Interviewer: What surface does the binder cover?

Designer: A patch of proline-rich loops on a DUF1573 domain-containing protein, with hydrophobic side chains flanked by lysines and glutamates. The binder is a nanobody, which meets it with its three CDR loops and part of its framework.

Interviewer: Here is the target: MKYFLAFIAVATFIGCDYADKTPPGTPLIPKEAFDSTKFTTIEWIDSTKDYGKITEGQKLDVSFRFKNTGDKPLIIRTVRPGCGCTAAEPPKEPVAPGGEGLIKASFNSQGREGHNSKDIYIEANTKGTQNHKVHFDVEVEKGK

And the starting nanobody: EVQLVESGGGLVQAGGSLRLSCVASGITLSKYITAWYRQPPGNERDWVATIIMGDTYYADSVKGRFTVSRDNAKNTLYLQMNSLEPEDTATYYCWDYYNKIWGQGTLVTVSS

Folding the sequences together gives this model.
């Protein structure tokens, strides 16, 4: 049976590009990892920003700073923009106690002339509420 | 570039033990959230265990039998599997939640 296992292993090795071996979608951190004994506290250094005026077609980088004020790692589980015009991803690392983190997003102004008022929704392992919202405003001007 | 490389899979009789390894490069495991998943033949990938800055979490089906640990000096994640059952037969994967990277997998076959 050793050669049967080696044959299976060789086939897996050769077939690592097979479609049925392609990793499935992106799993989120399991809810079991967010039990309340692992919650910390968060302080938003900035949660509302006005970016003034930009020209349509520009890509606007926005950011929101936060601090882990508790004694457990702060984990941003999801970052979900309120519209498809904004792209965001969670930070790569947990934020250690006393540390600071950054929510980054990118706003695509193409086709968005006028006042834009946008929300970004954040889920984190935080006491009181796990659901947070940050907000930005920007005025998109035509071709100036 | 982030890479995760699993090893230690093989054929084992029911009741036996195996230790899987996941060696990481391009990340420092102690700063990241990593996990073991498994894919039984013909089935979806299931969560097995997660480690978050030294804290460990387990699926109910493996609690008491499997232990996840990390050696920070070797940048290696381990899965100690004891009291193996045929239902544990699967390809085991290491996963990094932030970089969204899977390893190539290591096959575990538990015979009755």
């Amino acid at each position: 049976m050793k050669y049967f296992l080696a044959f299976i292993a060789v086939a897996t090795f050769i077939g690592c590009d097979y479609a049925d071996k392609t990793p499935p979608g992106t799993p989120l951190i399991p809810k079991e990892a967010f039990d309340s004994t692992k919650f910390t506290t968060i302080e938003w250094i900035d949660s509302t920003k006005d970016y003034g005026k930009i020209t349509e077609g520009q890509k606007l980088d926005v950011s929101f700073r936060f601090k882990n004020t508790g004694d457990k790692p702060l984990i941003i589980r999801t970052v979900r923009p309120g519209c498809g015009c904004t792209a965001a991803e969670p930070p790569k690392e947990p934020v250690a106690p006393g540390g600071e983190g950054l929510i980054k997003a990118s706003f695509n102004s193409q086709g968005r002339e006028g006042h834009n008022s946008k929300d970004i929704y954040i889920e984190a392992n935080t006491k009181g509420t796990q659901n947070h919202k940050v907000h930005f405003d920007v005025e998109v001007e035509k071709g100036k | 570039e982030v890479q995760l490389v699993e090893s230690g899979g093989g054929l084992v009789q029911a009741g036996g033990s195996l230790r899987l390894s996941c060696v990481a490069s391009g990340i420092t495991l102690s700063k990241y959230i990593t996990a073991w998943y498994r894919q039984p033949p013909g089935n979806e990938r299931d969560w097995v265990a997660t480690i978050i800055m030294g804290d460990t979490y387990y699926a109910d089906s493996v609690k008491g039998r499997f232990t996840v640990s990390r050696d920070n000096a070797k940048n290696t994640l381990y899965l100690q599997m004891n009291s193996l059952e045929p239902e544990d037969t699967a390809t085991y994967y290491c996963w990094d939640y932030y970089n969204k990277i899977w390893g190539q997998g290591t096959l575990v076959t538990v015979s009755s």

How should we read the comparisons?

Designer: All structures and binding outcomes here are computed, and none is measured. Each variant is built on, and compared with, the best design so far, called the reference. Swaps are always in the nanobody, and numbering is sequential along each chain rather than by an antibody scheme.

Interviewer: What does Asp55→Val do in CDR2?

Designer: Predicted affinity is essentially unchanged. The aspartate has no lasting contact, whereas valine rests against target Lys38 and Pro73. But the pose shifts, and contacts with target Glu93, Ile75 and Pro91 are lost elsewhere, perhaps cancelling the gain. The starting design remains the reference.

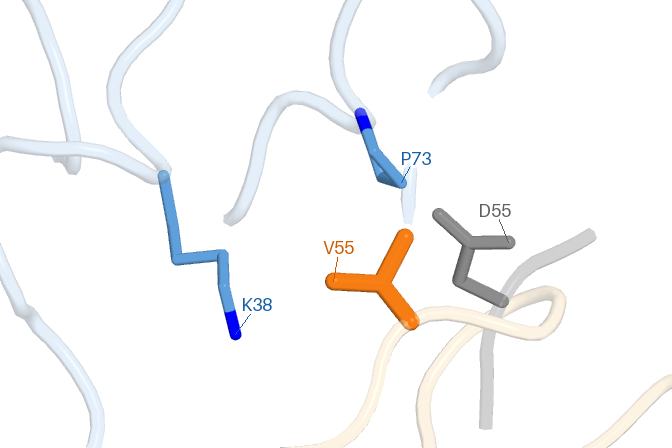
Asp55→Val near target Lys38 and Pro73, with the old side chain gray, the new one orange and target residues blue. Here and below, any dashes link polar atoms that lie close in one sampled model; the text goes by what most predictions agree on, which may be fewer bonds.

Interviewer: And Tyr32→Phe in CDR1?

Designer: It ranks about the same and is not kept. Either ring only grazes target Lys92, so the hydroxyl seems to contribute little in this pose.

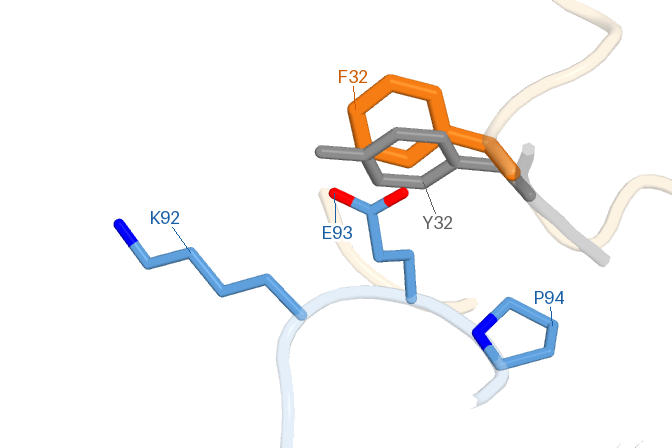
Tyr32→Phe beside target Lys92, Glu93 and Pro94.

Interviewer: What about the same swap in CDR2, Tyr57→Phe?

Designer: Again, predicted binding holds level. Phenylalanine keeps the tyrosine's contacts with target Ala33 and Lys38 and adds Glu32, while binder Lys31 loses target Glu93. The ring appears sufficient without its hydroxyl, but the reference stays as it is.

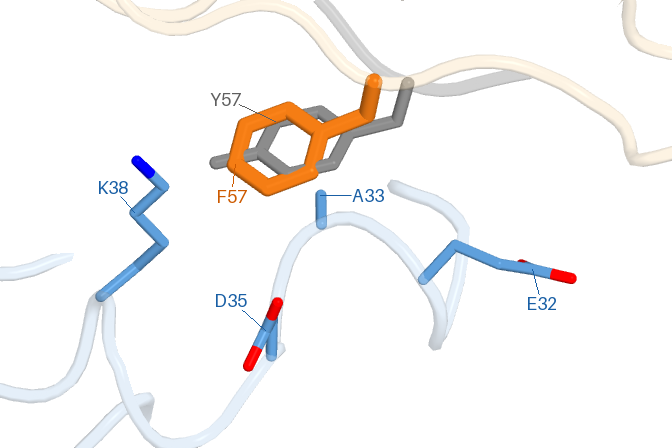
Tyr57→Phe with target Glu32, Ala33, Asp35 and Lys38.

Interviewer: What happens with Met53→Ile and Gly54→Asp in CDR2, plus Tyr98→Gly in CDR3?

Designer: Predicted affinity increases greatly, and this becomes the reference. Isoleucine keeps methionine's hold on target Pro73 and Pro94 and also reaches Ala96, a nonpolar patch suited to a branched side chain. Position 54 makes no stable contact before or after. Glycine gives up the tyrosine's packing along target Pro90, Pro91 and Lys92, but binder Tyr32 and Asn99 gain hydrogen bonds to target Glu93 and Lys92, respectively. Removing the ring may let the loops settle differently, though no swap can be credited individually.

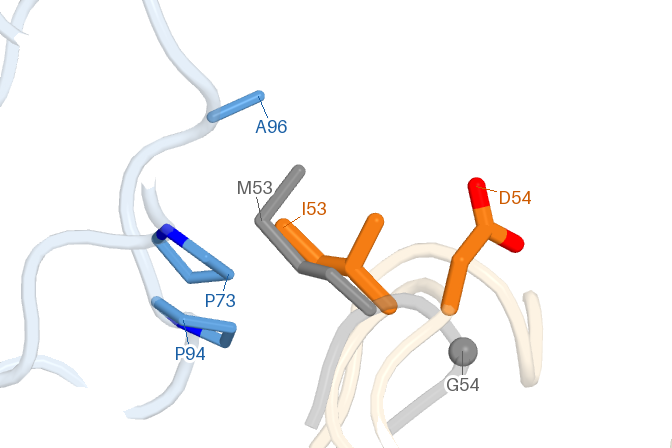
Met53→Ile and Gly54→Asp near target Pro73, Pro94 and Ala96.

Interviewer: How does Tyr97→Asn fare in CDR3?

Designer: It ranks far worse and is dropped. Tyrosine lies across target Leu28, Ile29 and Pro30, while the smaller, polar asparagine only brushes the first two. The pose shifts, and binder Tyr32 loses its hydrogen bond. The likely cost is a hydrophobic stretch left poorly covered.

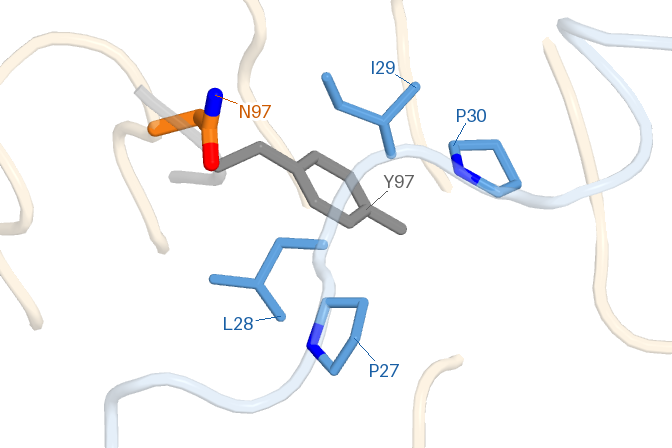
Tyr97→Asn with the target stretch from Pro27 to Pro30.

Interviewer: Suppose Tyr97→Asn comes with Trp95→Ile in CDR3 and Thr50→Gly in CDR2?

Designer: That combination outperforms the reference in silico and replaces it. In a shifted pose, Asn97 sits against target Leu28 and hydrogen-bonds to the Lys92 backbone. Position 95 trades target Thr26 and Pro27 for Pro23 and Leu28, and position 50 gives up Pro30 for a light touch on Ile29. Binder Trp47 and Ile52 now meet that Ile29, and framework Tyr37 bonds to the target's Leu28 backbone.

Smaller side chains plausibly make room for the target loop to nestle in. The asparagine's effect evidently depends on its companions, although their separate roles are unresolved.

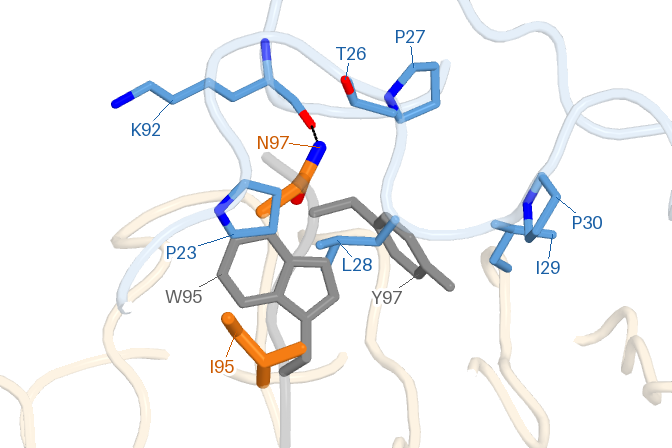
Tyr97→Asn and Trp95→Ile with target Pro23, Thr26 through Pro30, and Lys92.

Interviewer: What of Tyr32→Asn and Ala35→Gly in CDR1, with Tyr57→Asn?

Designer: Predicted binding is much weaker, so the reference stands. Tyr32 leans on target Lys92, Ala35 on Leu28, and Tyr57 on Ile29, Ala33, Phe34 and Lys38. The asparagines make only glancing contact, and glycine makes nothing steady. New polar contacts form as the pose shifts, but apparently cannot make up for so much lost packing.

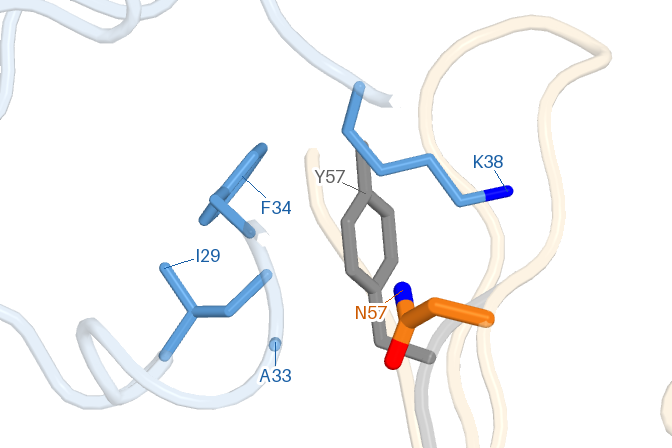
Tyr57→Asn with target Ile29, Ala33, Phe34 and Lys38.

Interviewer: And Ile51→Trp in CDR2, with Asn97→Ile and Gly98→Arg in CDR3?

Designer: The set is computed to be strongly unfavorable and is discarded. Tryptophan loses position 51's faint contact with target Ile29. Ile97 meets target Pro27 and Ile29 but cannot make asparagine's side-chain hydrogen bond. Arginine replaces glycine's backbone bond to target Lys92 with bonds to the Ile76 and Pro91 backbones. New salt bridges appear too, yet the shifted pose pulls binder Ile52 and Tyr57 off target Ile29, and Ile95 off Leu28. That hydrophobic packing may matter more than the polar gains.

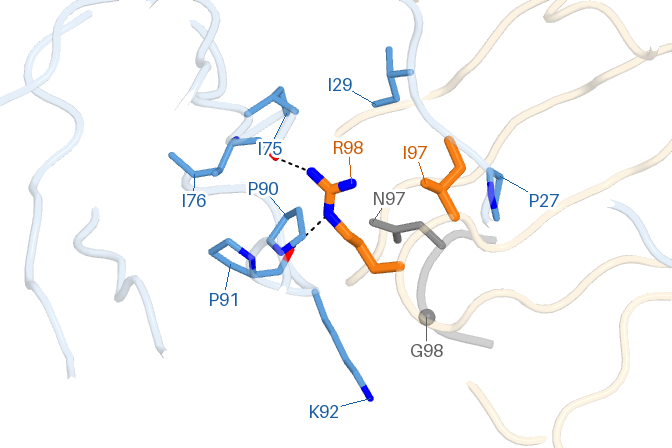
Gly98→Arg and Asn97→Ile amid target Pro27, Ile29, Ile76 and Pro90 through Lys92.

Interviewer: What comes of Ile33→Leu in CDR1, with Ile52→Glu and Tyr57→Val?

Designer: Predicted affinity decreases, and none is retained. Ile52 sits among target Ile29, Phe34, Pro73, Ile75 and Pro94. Glutamate keeps Phe34 and Ile75 and forms a salt bridge to target Arg77, but leaves the rest. As the pose moves, Leu33 gains target Phe34 while losing Leu28, Ile75 and Pro94, and Val57 loses Lys38. A charge may be a poor fit in such nonpolar surroundings, though the other swaps could also be responsible.

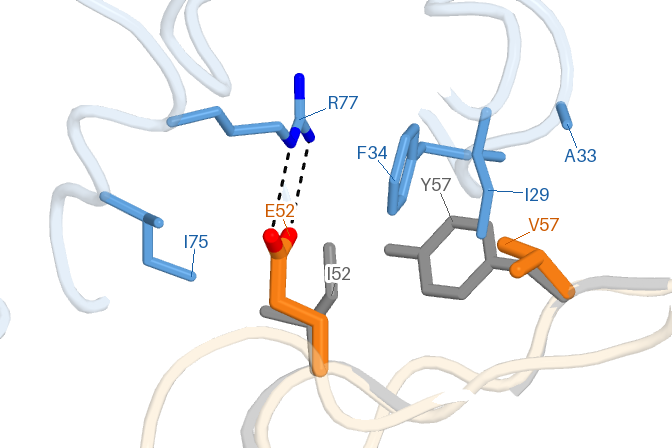
Ile52→Glu and Tyr57→Val with target Ile29, Ala33, Phe34, Ile75 and Arg77, the old binder overlaid on the new pose.

Interviewer: How about Ile33→Leu with Tyr57→Arg and, in CDR3, Lys100→Thr?

Designer: This variant underperforms badly in silico and adopts a different pose, so it is set aside. Arginine exchanges the tyrosine's packing for a salt bridge to target Asp35, but lies near the like charge of target Lys38, which may repel it. Leu33 again loses target Leu28 and Pro94, and position 100 moves from target Thr22 and Pro23 to Thr26.

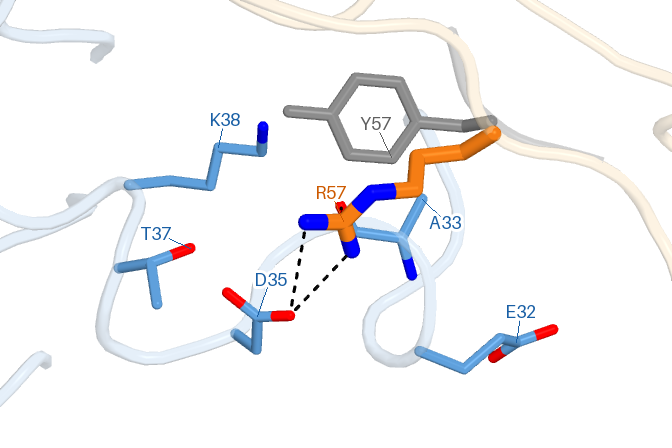
Tyr57→Arg near target Asp35 and Lys38, with the old binder superimposed on the new pose.

Interviewer: Take Tyr32→Arg, Asp55→Ser and Tyr57→Val together.

Designer: They rank far worse, leaving the reference unchanged. In the reference, Asp55 now forms a salt bridge with target Lys72. Neutral serine loses it, though it still touches Pro73. Arg32 only skims target Lys92, where the tyrosine rests firmly, and Val57 misses Phe34. The pose shifts, and binder positions 97 and 98 lose their hydrogen bonds to target Lys92. Any of these losses could contribute.

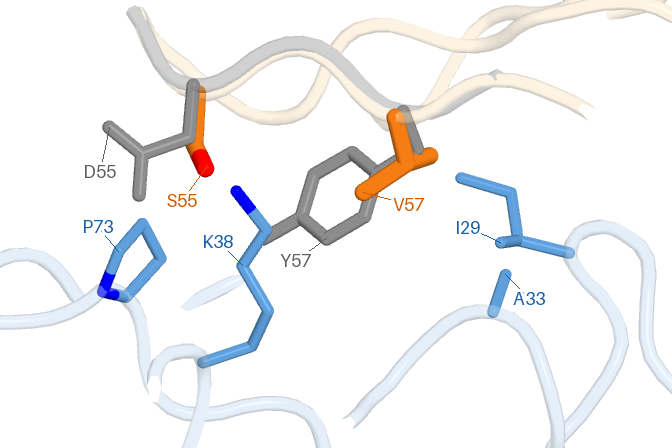
Tyr57→Val and Asp55→Ser with target Ile29, Ala33, Lys38 and Pro73, the old binder placed on the new pose.

Interviewer: What does Tyr57→Leu do by itself?

Designer: Predicted binding is weaker, so tyrosine stays. Leucine still meets target Ala33, Phe34 and Lys38 but no longer Ile29, and binder Gly98 loses its bond to target Lys92. Being hydrophobic seems insufficient here, and the reach of an aromatic ring probably helps.

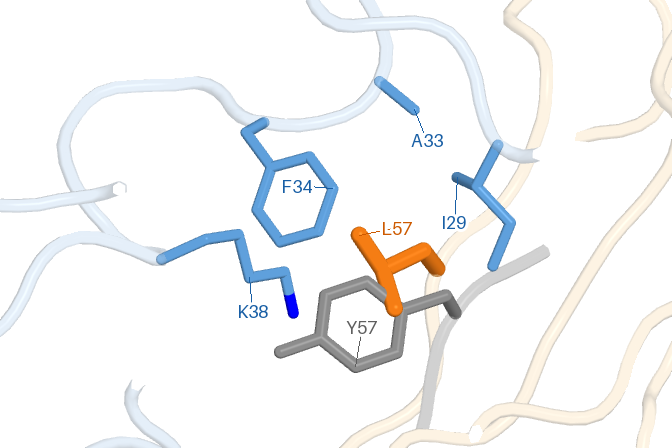
Tyr57→Leu beside target Ile29, Ala33, Phe34 and Lys38.

Interviewer: And Asn97→Trp alone?

Designer: Predicted affinity decreases sharply, and the swap is rejected. Tryptophan contacts target Pro27, Leu28 and Pro90 and bonds to the Thr26 backbone. However, both the asparagine's and Gly98's hydrogen bonds to target Lys92 disappear. Although tyrosine serves well here in the earlier pose, the rearranged interface seems to prefer a small polar side chain.

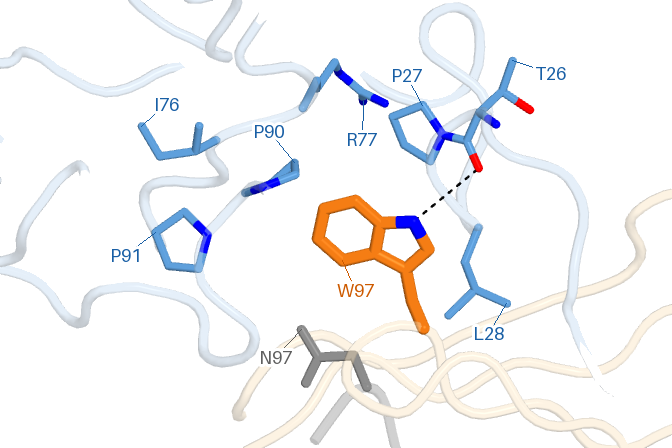
Asn97→Trp among target Thr26, Pro27, Leu28, Pro90 and their neighbors.

Interviewer: What about Ile33→Leu on its own?

Designer: It ranks worse and is not adopted. Isoleucine bridges target Leu28 and Ile29 on one side and Ile75 and Pro94 on the other, while leucine keeps only the first pair. The pose shifts, and binder Asn97 loses its hydrogen bond. These side chains are isomers, so the position of the branch is the likely explanation.

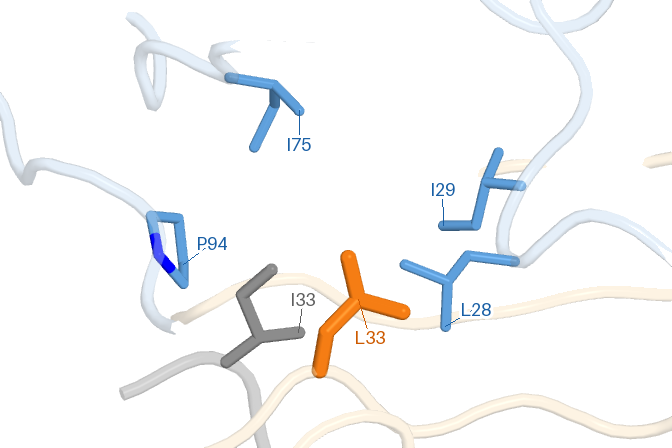
Ile33→Leu with target Leu28, Ile29, Ile75 and Pro94.

Interviewer: How do Ile33→Phe, Gly50→Met and Tyr57→Phe combine?

Designer: They are computed to be highly unfavorable and are not carried forward. No reliable pose emerges, so the new contacts are unknown. In the reference, all three positions lie at target Ile29. Extra bulk at 33 and 50 might crowd it, but that is conjecture.

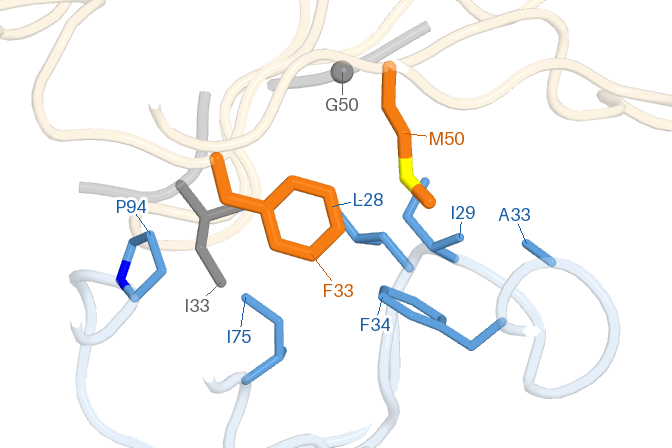
Ile33→Phe and Gly50→Met with target Leu28, Ile29, Phe34, Ile75 and nearby residues.

Interviewer: And Lys31→Ile in CDR1, with Ile52→Tyr and Asn97→Asp?

Designer: This ranks far worse, also without a trustworthy pose, and the reference holds. Lys31 has only slight contact with target Glu93 and Pro94, so it has little to lose. Tyrosine might overfill Ile52's hydrophobic site, and aspartate cannot donate a hydrogen bond to the target backbone as asparagine can. Neither explanation can be checked against contacts.

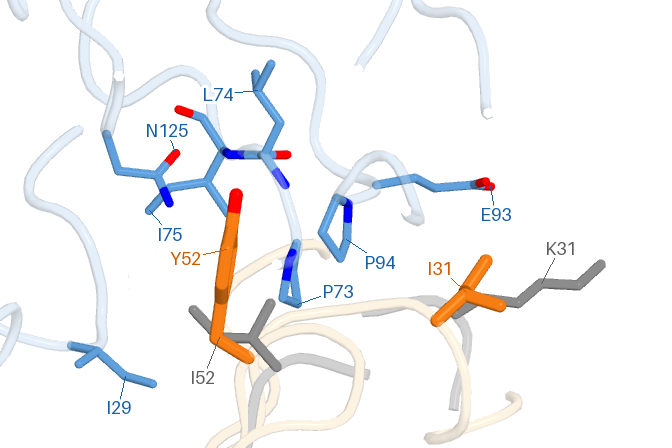
Ile52→Tyr and Lys31→Ile near target Ile29, Pro73, Ile75 and Pro94, with the variant overlaid on the earlier design's pose.

Interviewer: What does Thr34→Asn do in CDR1?

Designer: Predicted binding is stronger, and the variant becomes the reference. Both side chains have only marginal contact with target Ile29, while binder Asn97 gains packing against target Lys92. The effect may be indirect, as the contacts at position 34 do not explain it.

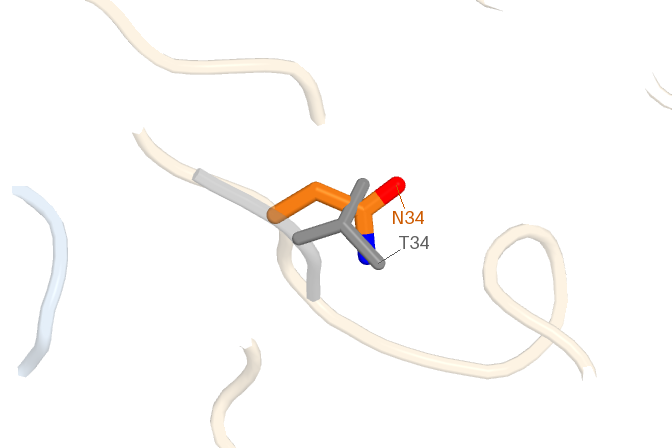
Thr34→Asn, with no target residue close enough to be drawn.

Interviewer: Which design comes out best overall?

Designer: That one, which ranks far better than the start and has a confidently predicted interface. It carries Thr34→Asn, Thr50→Gly, Met53→Ile, Gly54→Asp, Trp95→Ile, Tyr97→Asn and Tyr98→Gly.

Its sequence is: EVQLVESGGGLVQAGGSLRLSCVASGITLSKYINAWYRQPPGNERDWVAGIIIDDTYYADSVKGRFTVSRDNAKNTLYLQMNSLEPEDTATYYCIDNGNKIWGQGTLVTVSS

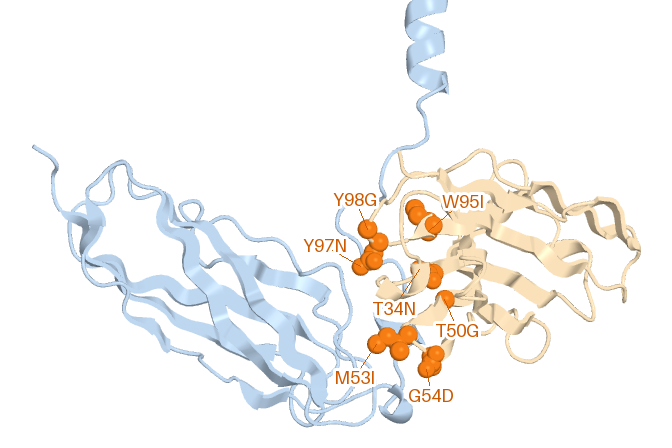
The final complex, with the target pale blue, the binder pale orange and side chains that differ from the start as orange spheres.

Interviewer: So what does this target want from a binder?

Designer: The predictions favor closely fitted hydrophobic cover over target Leu28, Ile29, Phe34, Pro73, Ile75 and Pro94. Binder isoleucines at 33, 52, 53 and 95 supply much of it, helped by Ala35, Trp47 and an aromatic ring at 57. The evidence is most direct at 33 and 57, where leucine alone lowers predicted affinity.

Around that core, the favored design makes well-placed polar contacts: binder Tyr37 to the target's Leu28 backbone, Asn97 to its Lys92 backbone, and Asp55 to its Lys72. Asparagine at 34 helps for unclear reasons. Glycines at 50 and 98 arrive in favorable combinations, and asparagine at 97 is favored only once 50 and 95 are smaller.

The predictions argue against shrinking the ring at 57, reshaping Ile33, restoring bulk at 97 in the rearranged interface, and giving up hydrophobic packing for new salt bridges.